Interviewer: How does a small protein grip a surface where greasy helical side chains lie among histidines and charged loops? That is the problem at this site on a hydrogenase maturation protease from Demequina.

The target sequence is: MKAPAMVIGLGSPDRGDDAVGAAVAERVRGVVGDGVEVLTREDPTALVHAWHGRHVVVLVDSMISGGVAAGTVTVRRAGTHDAPLPTYAFAAAGRGGSHAFGVAGAVELSRTLGTLPEHVAIVGIESTTFEHGPMSPKVEASIDDAVAAVCAELASAGIATKGSSTKGYEAGTCA

The starting minibinder, 64 residues long, is: PSPEERQADKERLKKIAEKAFAWFRKNKRAMLEAEGSYSEAEIRRKERDLEENIAEIMELDDAD

The predicted pose of the binder on its target:
Amino acid sequence: MKAPAMVIGLGSPDRGDDAVGAAVAERVRGVVGDGVEVLTREDPTALVHAWHGRHVVVLVDSMISGGVAAGTVTVRRAGTHDAPLPTYAFAAAGRGGSHAFGVAGAVELSRTLGTLPEHVAIVGIESTTFEHGPMSPKVEASIDDAVAAVCAELASAGIATKGSSTKGYEAGTCA
Amino acid sequence: PSPEERQADKERLKKIAEKAFAWFRKNKRAMLEAEGSYSEAEIRRKERDLEENIAEIMELDDAD
């Protein structure tokens, strides 16, 4: 039986702030029910196959825009009813990381093929570097906010979860 | 739609996908080189991963 929603953490766990996507995804796995499948992937081109046949997808991705403080959590929607995602959507100051470029490519390929999920949300976390090493303290401190953003996007897409509660971020769901 | 129309549509989408794959292949290596922190062995591994992802996408076209 296929879960109606999917959460995907992007990035390499051993490359500094690039580990944040997987870290958030694993935290989300602990607070969602059977209606949400949680995956991690390193390469954005894997998304096209991974989200095929899904209606609700939330991505968690690190980005380096240069325009906001590290640890800033942002949300962009890029589903079938949203405007096409420009190649540099996460580059507020004119530069983006390789993930932002690859994610835009994956979304737009899926849109052209007719396989793009109806609801796609990209939870971006402003990061400092992808050098080998541990996650920076500011990005690590953002994980709880990013988890809350993921849960809020699931709720806005009508996803109910078993055995967990998102009361602070869900309208219309009991408990 | 007729069997012929379904086959023509599959061929059209396959051509579109192949153009996108060429774009991904070209840009993947260029972006990794621009970042400057990847060894040649890491770049080749990521290129192989890209080819595996492309193969999986092409398998979606065979499922109805």
């Amino acid at each position: 039986m296929k879960a109606p929603a999917m959460v995907i953490g992007l990035g390499s766990p051993d490359r500094g702030d690039d580990a944040v996507g997987a870290a958030v995804a694993e935290r989300v796995r602990g607070v969602v029910g059977d209606g949400v499948e949680v995956l991690t992937r390193e390469d954005p081109t894997a998304l096209v196959h991974a989200w095929h046949g899904r209606h609700v997808v939330v991505l968690v991705d690190s980005m380096i825009s240069g325009g906001v403080a590290a640890g800033t959590v942002t949300v962009r929607r890029a589903g079938t009813h949203d405007a096409p995602l420009p190649t540099y959507a996460f580059a507020a100051a004119g530069r983006g990381g390789s993930h932002a470029f690859g994610v835009a490519g994956a979304v737009e390929l899926s849109r052209t093929l007719g396989t793009l999920p109806e609801h796609v949300a990209i939870v971006g976390i402003e990061s400092t570097t992808f050098e080998h090493g541990p996650m920076s303290p500011k990005v690590e401190a953002s994980i709880d906010d990013a988890v809350a953003a993921v849960c809020a996007e699931l709720a806005s897409a009508g996803i109910a979860t078993k055995g967990s509660s998102t009361k602070g971020y869900e309208a219309g769901t009991c408990a | 739609p007729s069997p012929e129309e379904r086959q023509a549509d599959k061929e059209r989408l396959k051509k579109i996908a192949e153009k996108a794959f060429a774009w991904f292949r070209k840009n993947k290596r260029a972006m990794l080189e621009a970042e400057g922190s990847y060894s040649e062995a890491e770049i080749r591994r990521k290129e192989r991963d890209l080819e595996e992802n492309i193969a999986e996408i092409m398998e979606l076209d065979d499922a109805d």

Designer: It has to cover nonpolar surface while giving polar groups partners to replace the water they lose. This binder brings two helices and a connecting loop. Every structure and outcome we discuss is a computed prediction, not a measurement. I mark the target's residues as such, and all others are the binder's. Each design is compared with the baseline, the best one so far.

Interviewer: Summarise what M31L+I57Y means for binding.

Designer: Reduced predicted binding, so the baseline stays. M31 in the first helix lies against target S98 and F101, and I57 in the second meets target V48. The variant cannot be placed reliably. Leucine may lack methionine's reach, or tyrosine may be too bulky, but their effects are not separated.

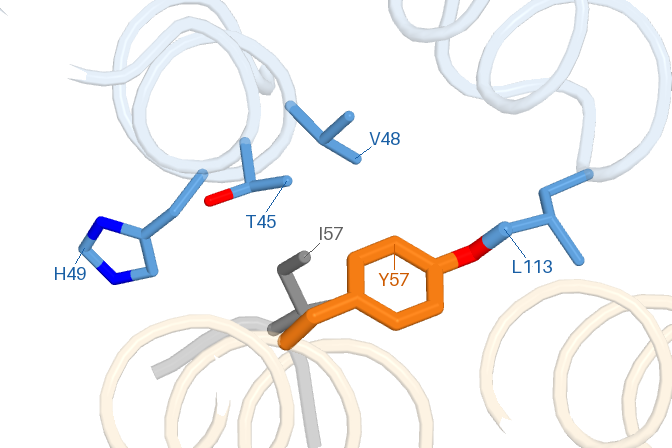
I57Y with target T45, V48, H49 and L113, showing the old side chain in gray, the new in orange and the target's residues in blue. Each close-up shows one of several predicted models, with close polar atoms joined by dashes; the text goes by what most predictions agree on, which may be fewer bonds.

Interviewer: What does I16V do to the strength of the complex?

Designer: Nothing notable is predicted. Both side chains reach target T112 from the first helix, so isoleucine's extra carbon seems dispensable. The baseline keeps I16.

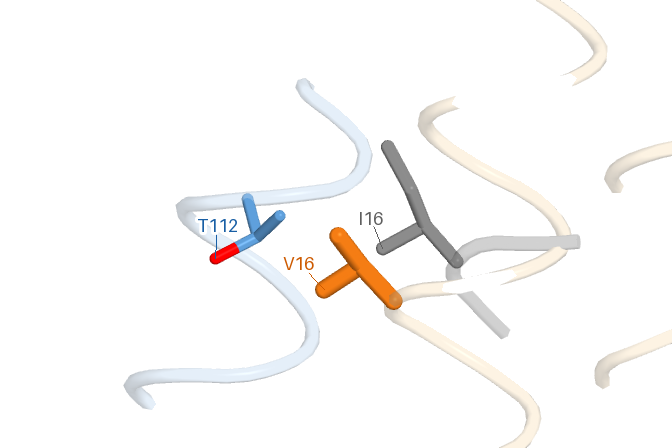
I16V beside target T112.

Interviewer: Judge L13K+A20H: does binding drop?

Designer: No, predicted binding climbs, and this becomes the baseline. In the first helix, L13 rests against target L113, whereas K13 only grazes target T112. H20 keeps alanine's contact with target L109, and E35 gains a hydrogen bond to the backbone of target G96. Histidine may fill more space and lysine may suit an exposed edge, but neither earns the credit alone.

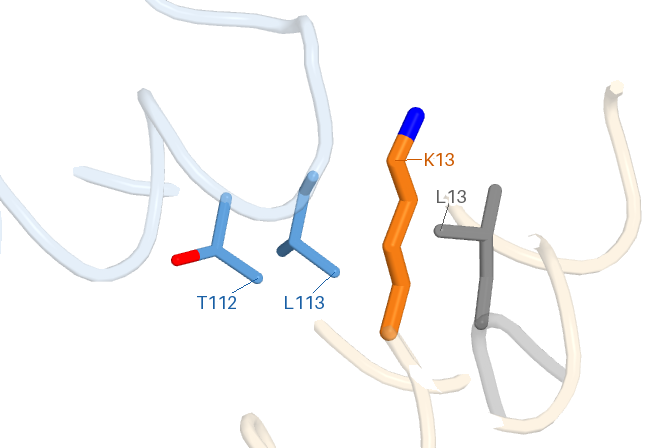
L13K beside target T112 and L113.

Interviewer: Would Y38D+N53Q disrupt binding?

Designer: Yes, modelled binding is severely disrupted, and neither substitution is kept. Y38 in the loop leans on target R15, while N53 in the second helix hydrogen-bonds to target T45 and touches target A46. No dependable arrangement emerges afterwards. Aspartate removes the aromatic face and glutamine pushes the amide farther out, and either could spoil the fit.

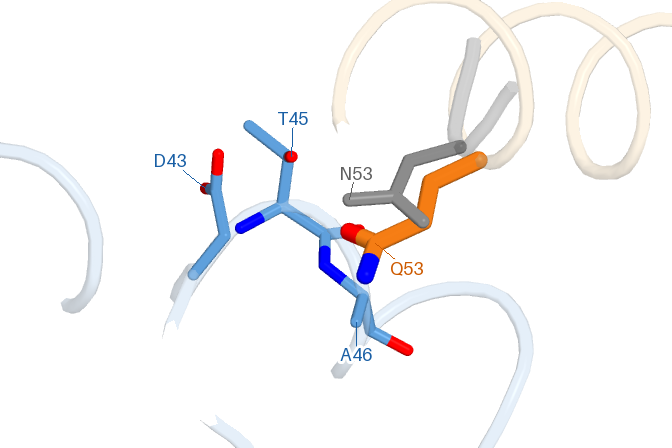
N53Q, overlaid on the baseline's pose, with target D43, T45 and A46.

Interviewer: Sum up the effect of F21E+L32Q.

Designer: Greatly reduced binding is expected, so the baseline stands. Both sit in the first helix, where F21 contacts target L109 and L32 has no consistent partner. The variant's placement is uncertain. Putting a charge against leucine is a plausible cost, though L32Q may contribute.

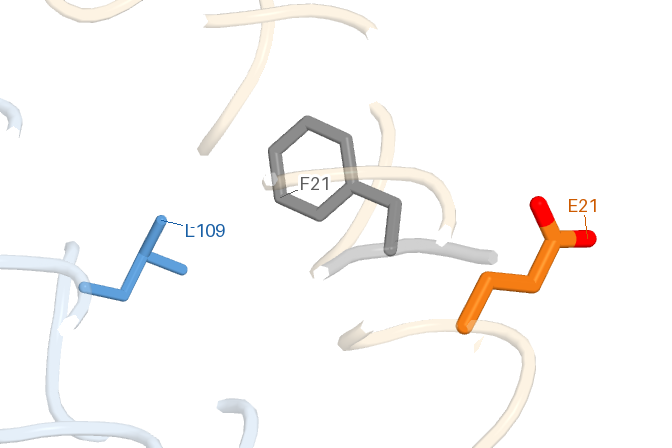
F21E beside target L109.

Interviewer: How does H20N affect the strength of the complex?

Designer: It weakens it in the prediction, so H20 stays. Asparagine still touches target L109, but the bond from E35 to the backbone of target G96 disappears. I infer that histidine's ring covers this nonpolar spot better than a small amide does.

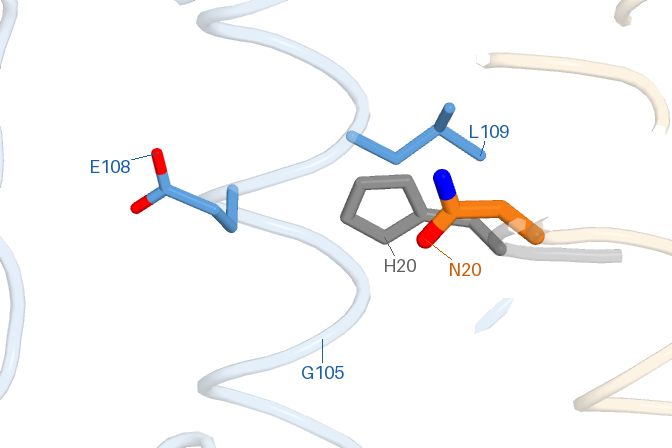
H20N with target G105, E108 and L109.

Interviewer: Does binding drop with K28H+Y38A?

Designer: Yes, computed binding drops, and both are set aside. In the baseline, K28 in the first helix forms a salt bridge with target D43, and Y38 lies against target R15. The variant gives no trustworthy contacts. A shorter, mostly neutral histidine would struggle to keep the bridge, and alanine has no ring, so either loss could matter.

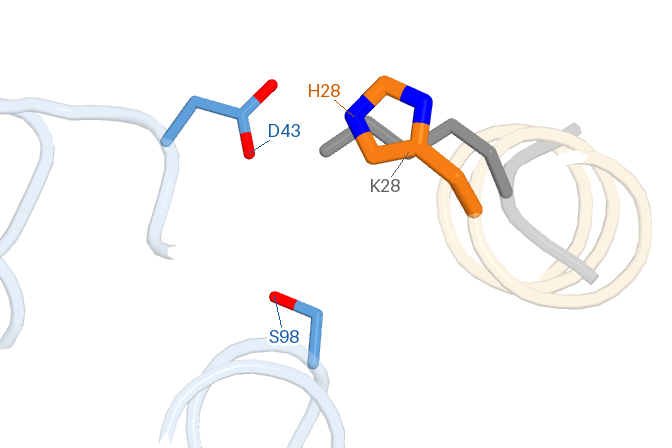
K28H with target D43 and S98.

Interviewer: Would Y38E+E42Q disturb binding?

Designer: Yes, predicted binding falls steeply, and the baseline is unchanged. Both positions serve target R15: Y38 through packing, and the binder's E42, in the second helix, through a salt bridge. The variant has no convincing bound position. A new acid in the loop apparently cannot make up for removing both the ring and the original charge.

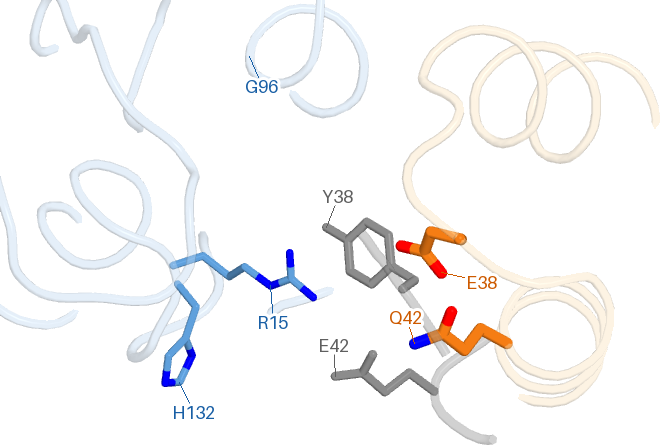
Y38E+E42Q with target R15, G96 and H132.

Interviewer: What is the binding consequence of L60S?

Designer: Essentially unaltered predicted binding, so L60 remains. Late in the second helix, leucine nestles against target H49 and H52. Serine instead hydrogen-bonds to target H49, perhaps an even trade, since histidine accepts both kinds of partner. E35 again loses its bond to target G96, which suggests that this bond alone does not explain H20N.

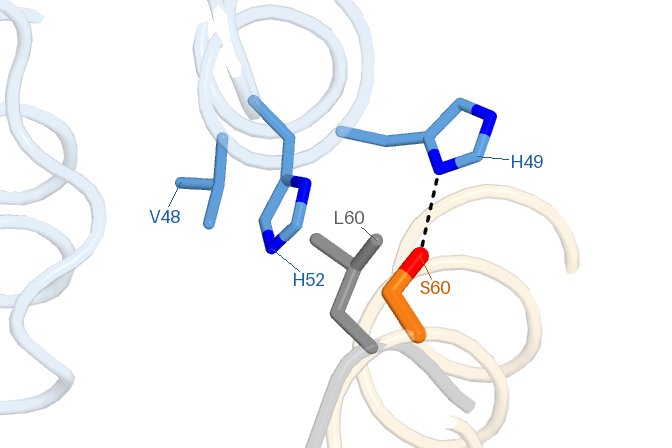
L60S with target V48, H49 and H52.

Interviewer: What does E56I do to the complex?

Designer: It is predicted to strengthen it, and I56 joins the baseline. Both residues meet target H49 from the second helix, but isoleucine may cover the ring without the cost of stripping water from a charge. Other contacts shift too. N53 swaps its hydrogen bond to target T45 for bonds to target D43 and H49, H20 gains target G105, and F24 loses target T45 and G105. The benefit may therefore be spread out.

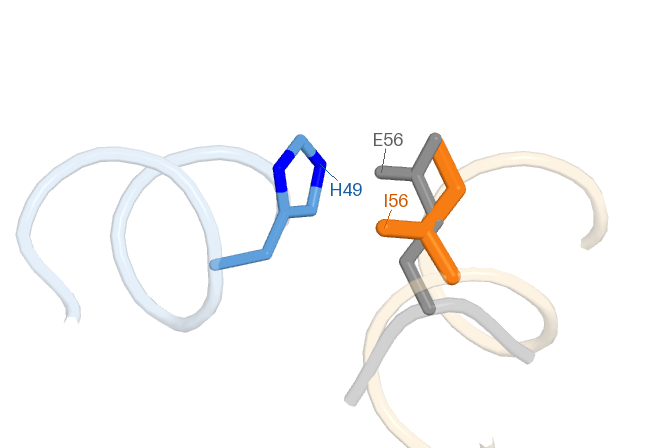
E56I beside target H49.

Interviewer: Judge S37L: does binding fall?

Designer: No, modelled binding rises, and L37 is carried forward. In the baseline's loop, S37 only brushes target R15 and E131. Leucine reaches target R95 and F130, and its backbone hydrogen-bonds to target R15. An aromatic ring and arginine's hydrocarbon stem plausibly welcome a greasy neighbour. Farther away, D61 gains a backbone hydrogen bond to target H52.

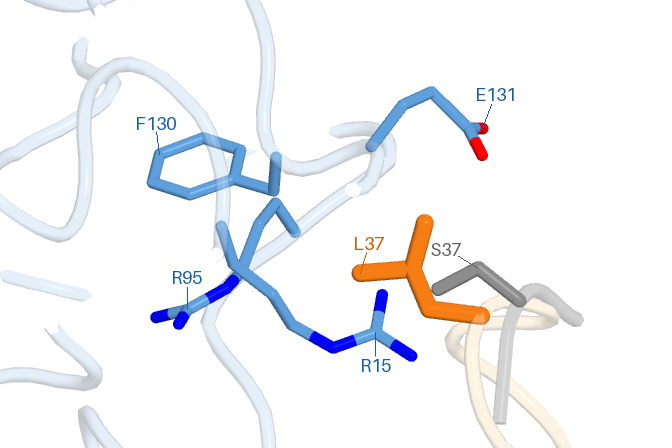
S37L with target R15, R95, F130 and E131.

Interviewer: Would R45E disrupt binding?

Designer: Yes, the predicted loss is large, so R45 stays. From the second helix, arginine forms a salt bridge with target E42. Glutamate finds no lasting contact, as might be expected of an acid facing another acid. F21 also loses target T45, while F24 regains target G105.

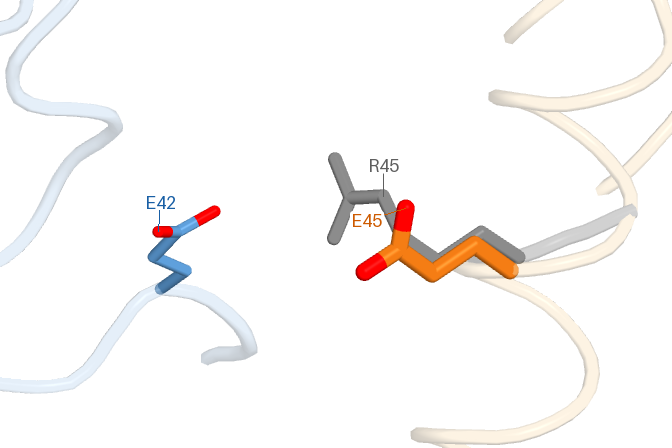
R45E beside target E42.

Interviewer: Summarise the outcome for E35D+L60I.

Designer: Reduced computed binding, and neither is adopted. E35, late in the first helix, hydrogen-bonds to the backbone of target S98, while the shorter aspartate bonds to that of target G96. I60 still touches target H49 and H52, but D61 loses its backbone bond to the latter. Either shorter reach at 35 or different branching at 60 could be responsible.

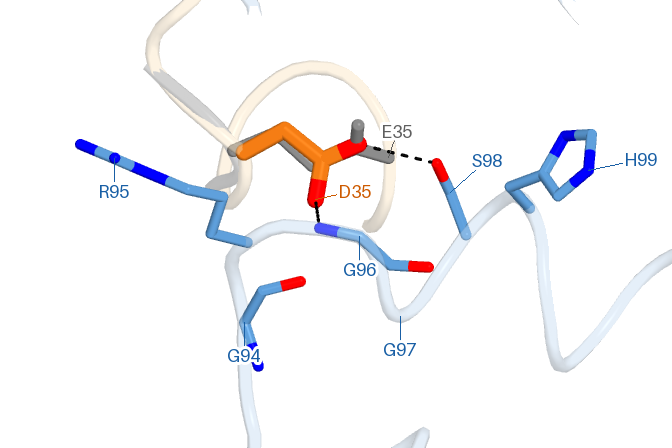
E35D with target G94, R95, G96, G97, S98 and H99.

Interviewer: What does R45G do to the strength of the complex?

Designer: It weakens it sharply in the prediction, and the baseline holds. The bridge to target E42 goes, as does F21's contact with target T45. Glycine adds no negative charge, so repulsion cannot explain both substitutions here. The missing arginine bridge is the likelier shared cause, though glycine may also loosen the helix.

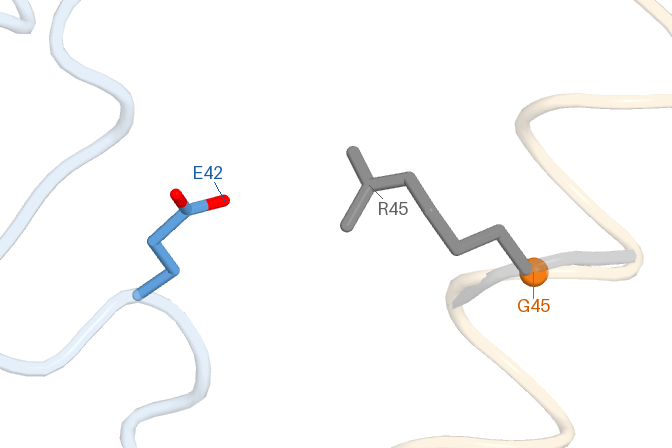
R45G beside target E42.

Interviewer: Does binding drop with K28I+L37F?

Designer: Yes, predicted binding drops a long way, so neither is kept. In this baseline, K28 hydrogen-bonds to target S98, and L37 fits against target R95 and F130 with its backbone bonded to target R15. The variant's docking is too uncertain to read. Isoleucine's side chain cannot hydrogen-bond, and phenylalanine may crowd the loop, but the blame cannot be divided.

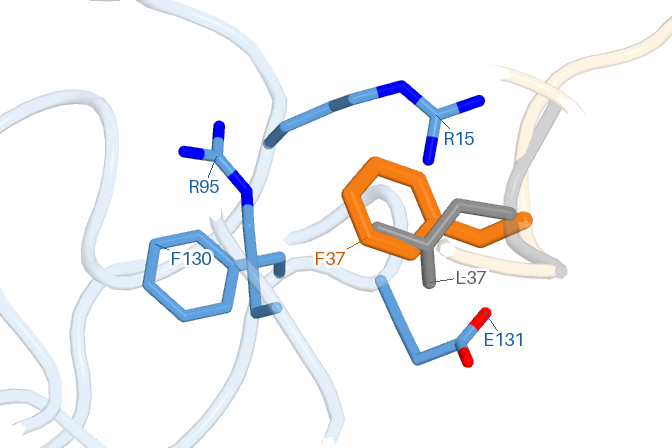
L37F, overlaid on the baseline's pose, with target R15, R95, F130 and E131.

Interviewer: Would D61L+D62F disrupt binding?

Designer: No, it enhances predicted binding and becomes the baseline. At the end of the second helix, L61 lies against target H52, replacing D61's backbone hydrogen bond. D62 hardly reaches that histidine, whereas F62 settles against target L113. D49 also gains contact with target D43, while F21 loses target T45. Replacing two acids with nonpolar residues probably extends the covered surface, and the credit belongs to the pair.

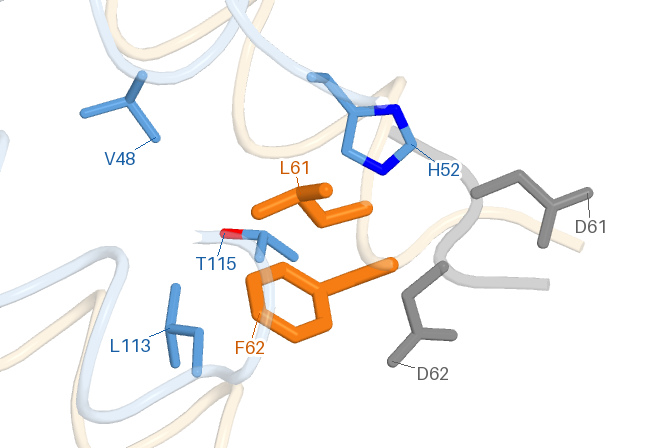
D61L+D62F with target V48, H52, L113 and T115.

Interviewer: Which design ranks highest overall?

Designer: The one carrying L13K+A20H+S37L+E56I+D61L+D62F. Its predicted binding is far better than the starting design's, and its interface is modelled with confidence.

Its sequence is: PSPEERQADKERKKKIAEKHFAWFRKNKRAMLEAEGLYSEAEIRRKERDLEENIAIIMELLFAD

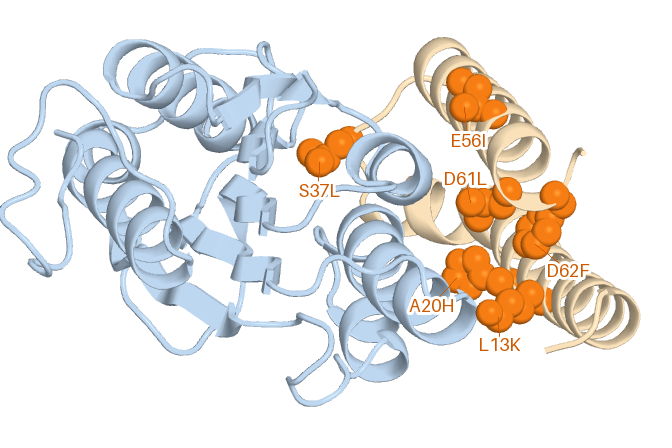
The whole final complex, with the target pale blue, the binder pale orange and side chains that differ from the start as orange spheres.

Interviewer: So what does this target want from a binder?

Designer: The predictions favor nonpolar coverage alongside well-placed charges. On the first helix, that means rings: H20, F21, W23 and F24 together cover the patch around target F101 and L109. On the second, they favor isoleucine at 56 against target H49, and the L61 and F62 pair against target H52 and L113. In the loop, they favor leucine at 37 beside target F130.

Among the charges, R45 facing target E42 has the clearest support. The predictions also favor keeping Y38 and the binder's E42 around target R15, K28 and E35 bonding to target S98, and N53 bonding to target D43 and H49, although that evidence comes from paired substitutions. Position 16 tolerates valine and position 60 serine, at least where they are tried.

They argue against replacing R45 with an acid or glycine, and against trading H20's ring for a small amide. More tentatively, they disfavor a charge at 21, shorter side chains at 31 and 35, and bulky aromatics at 37 and 57.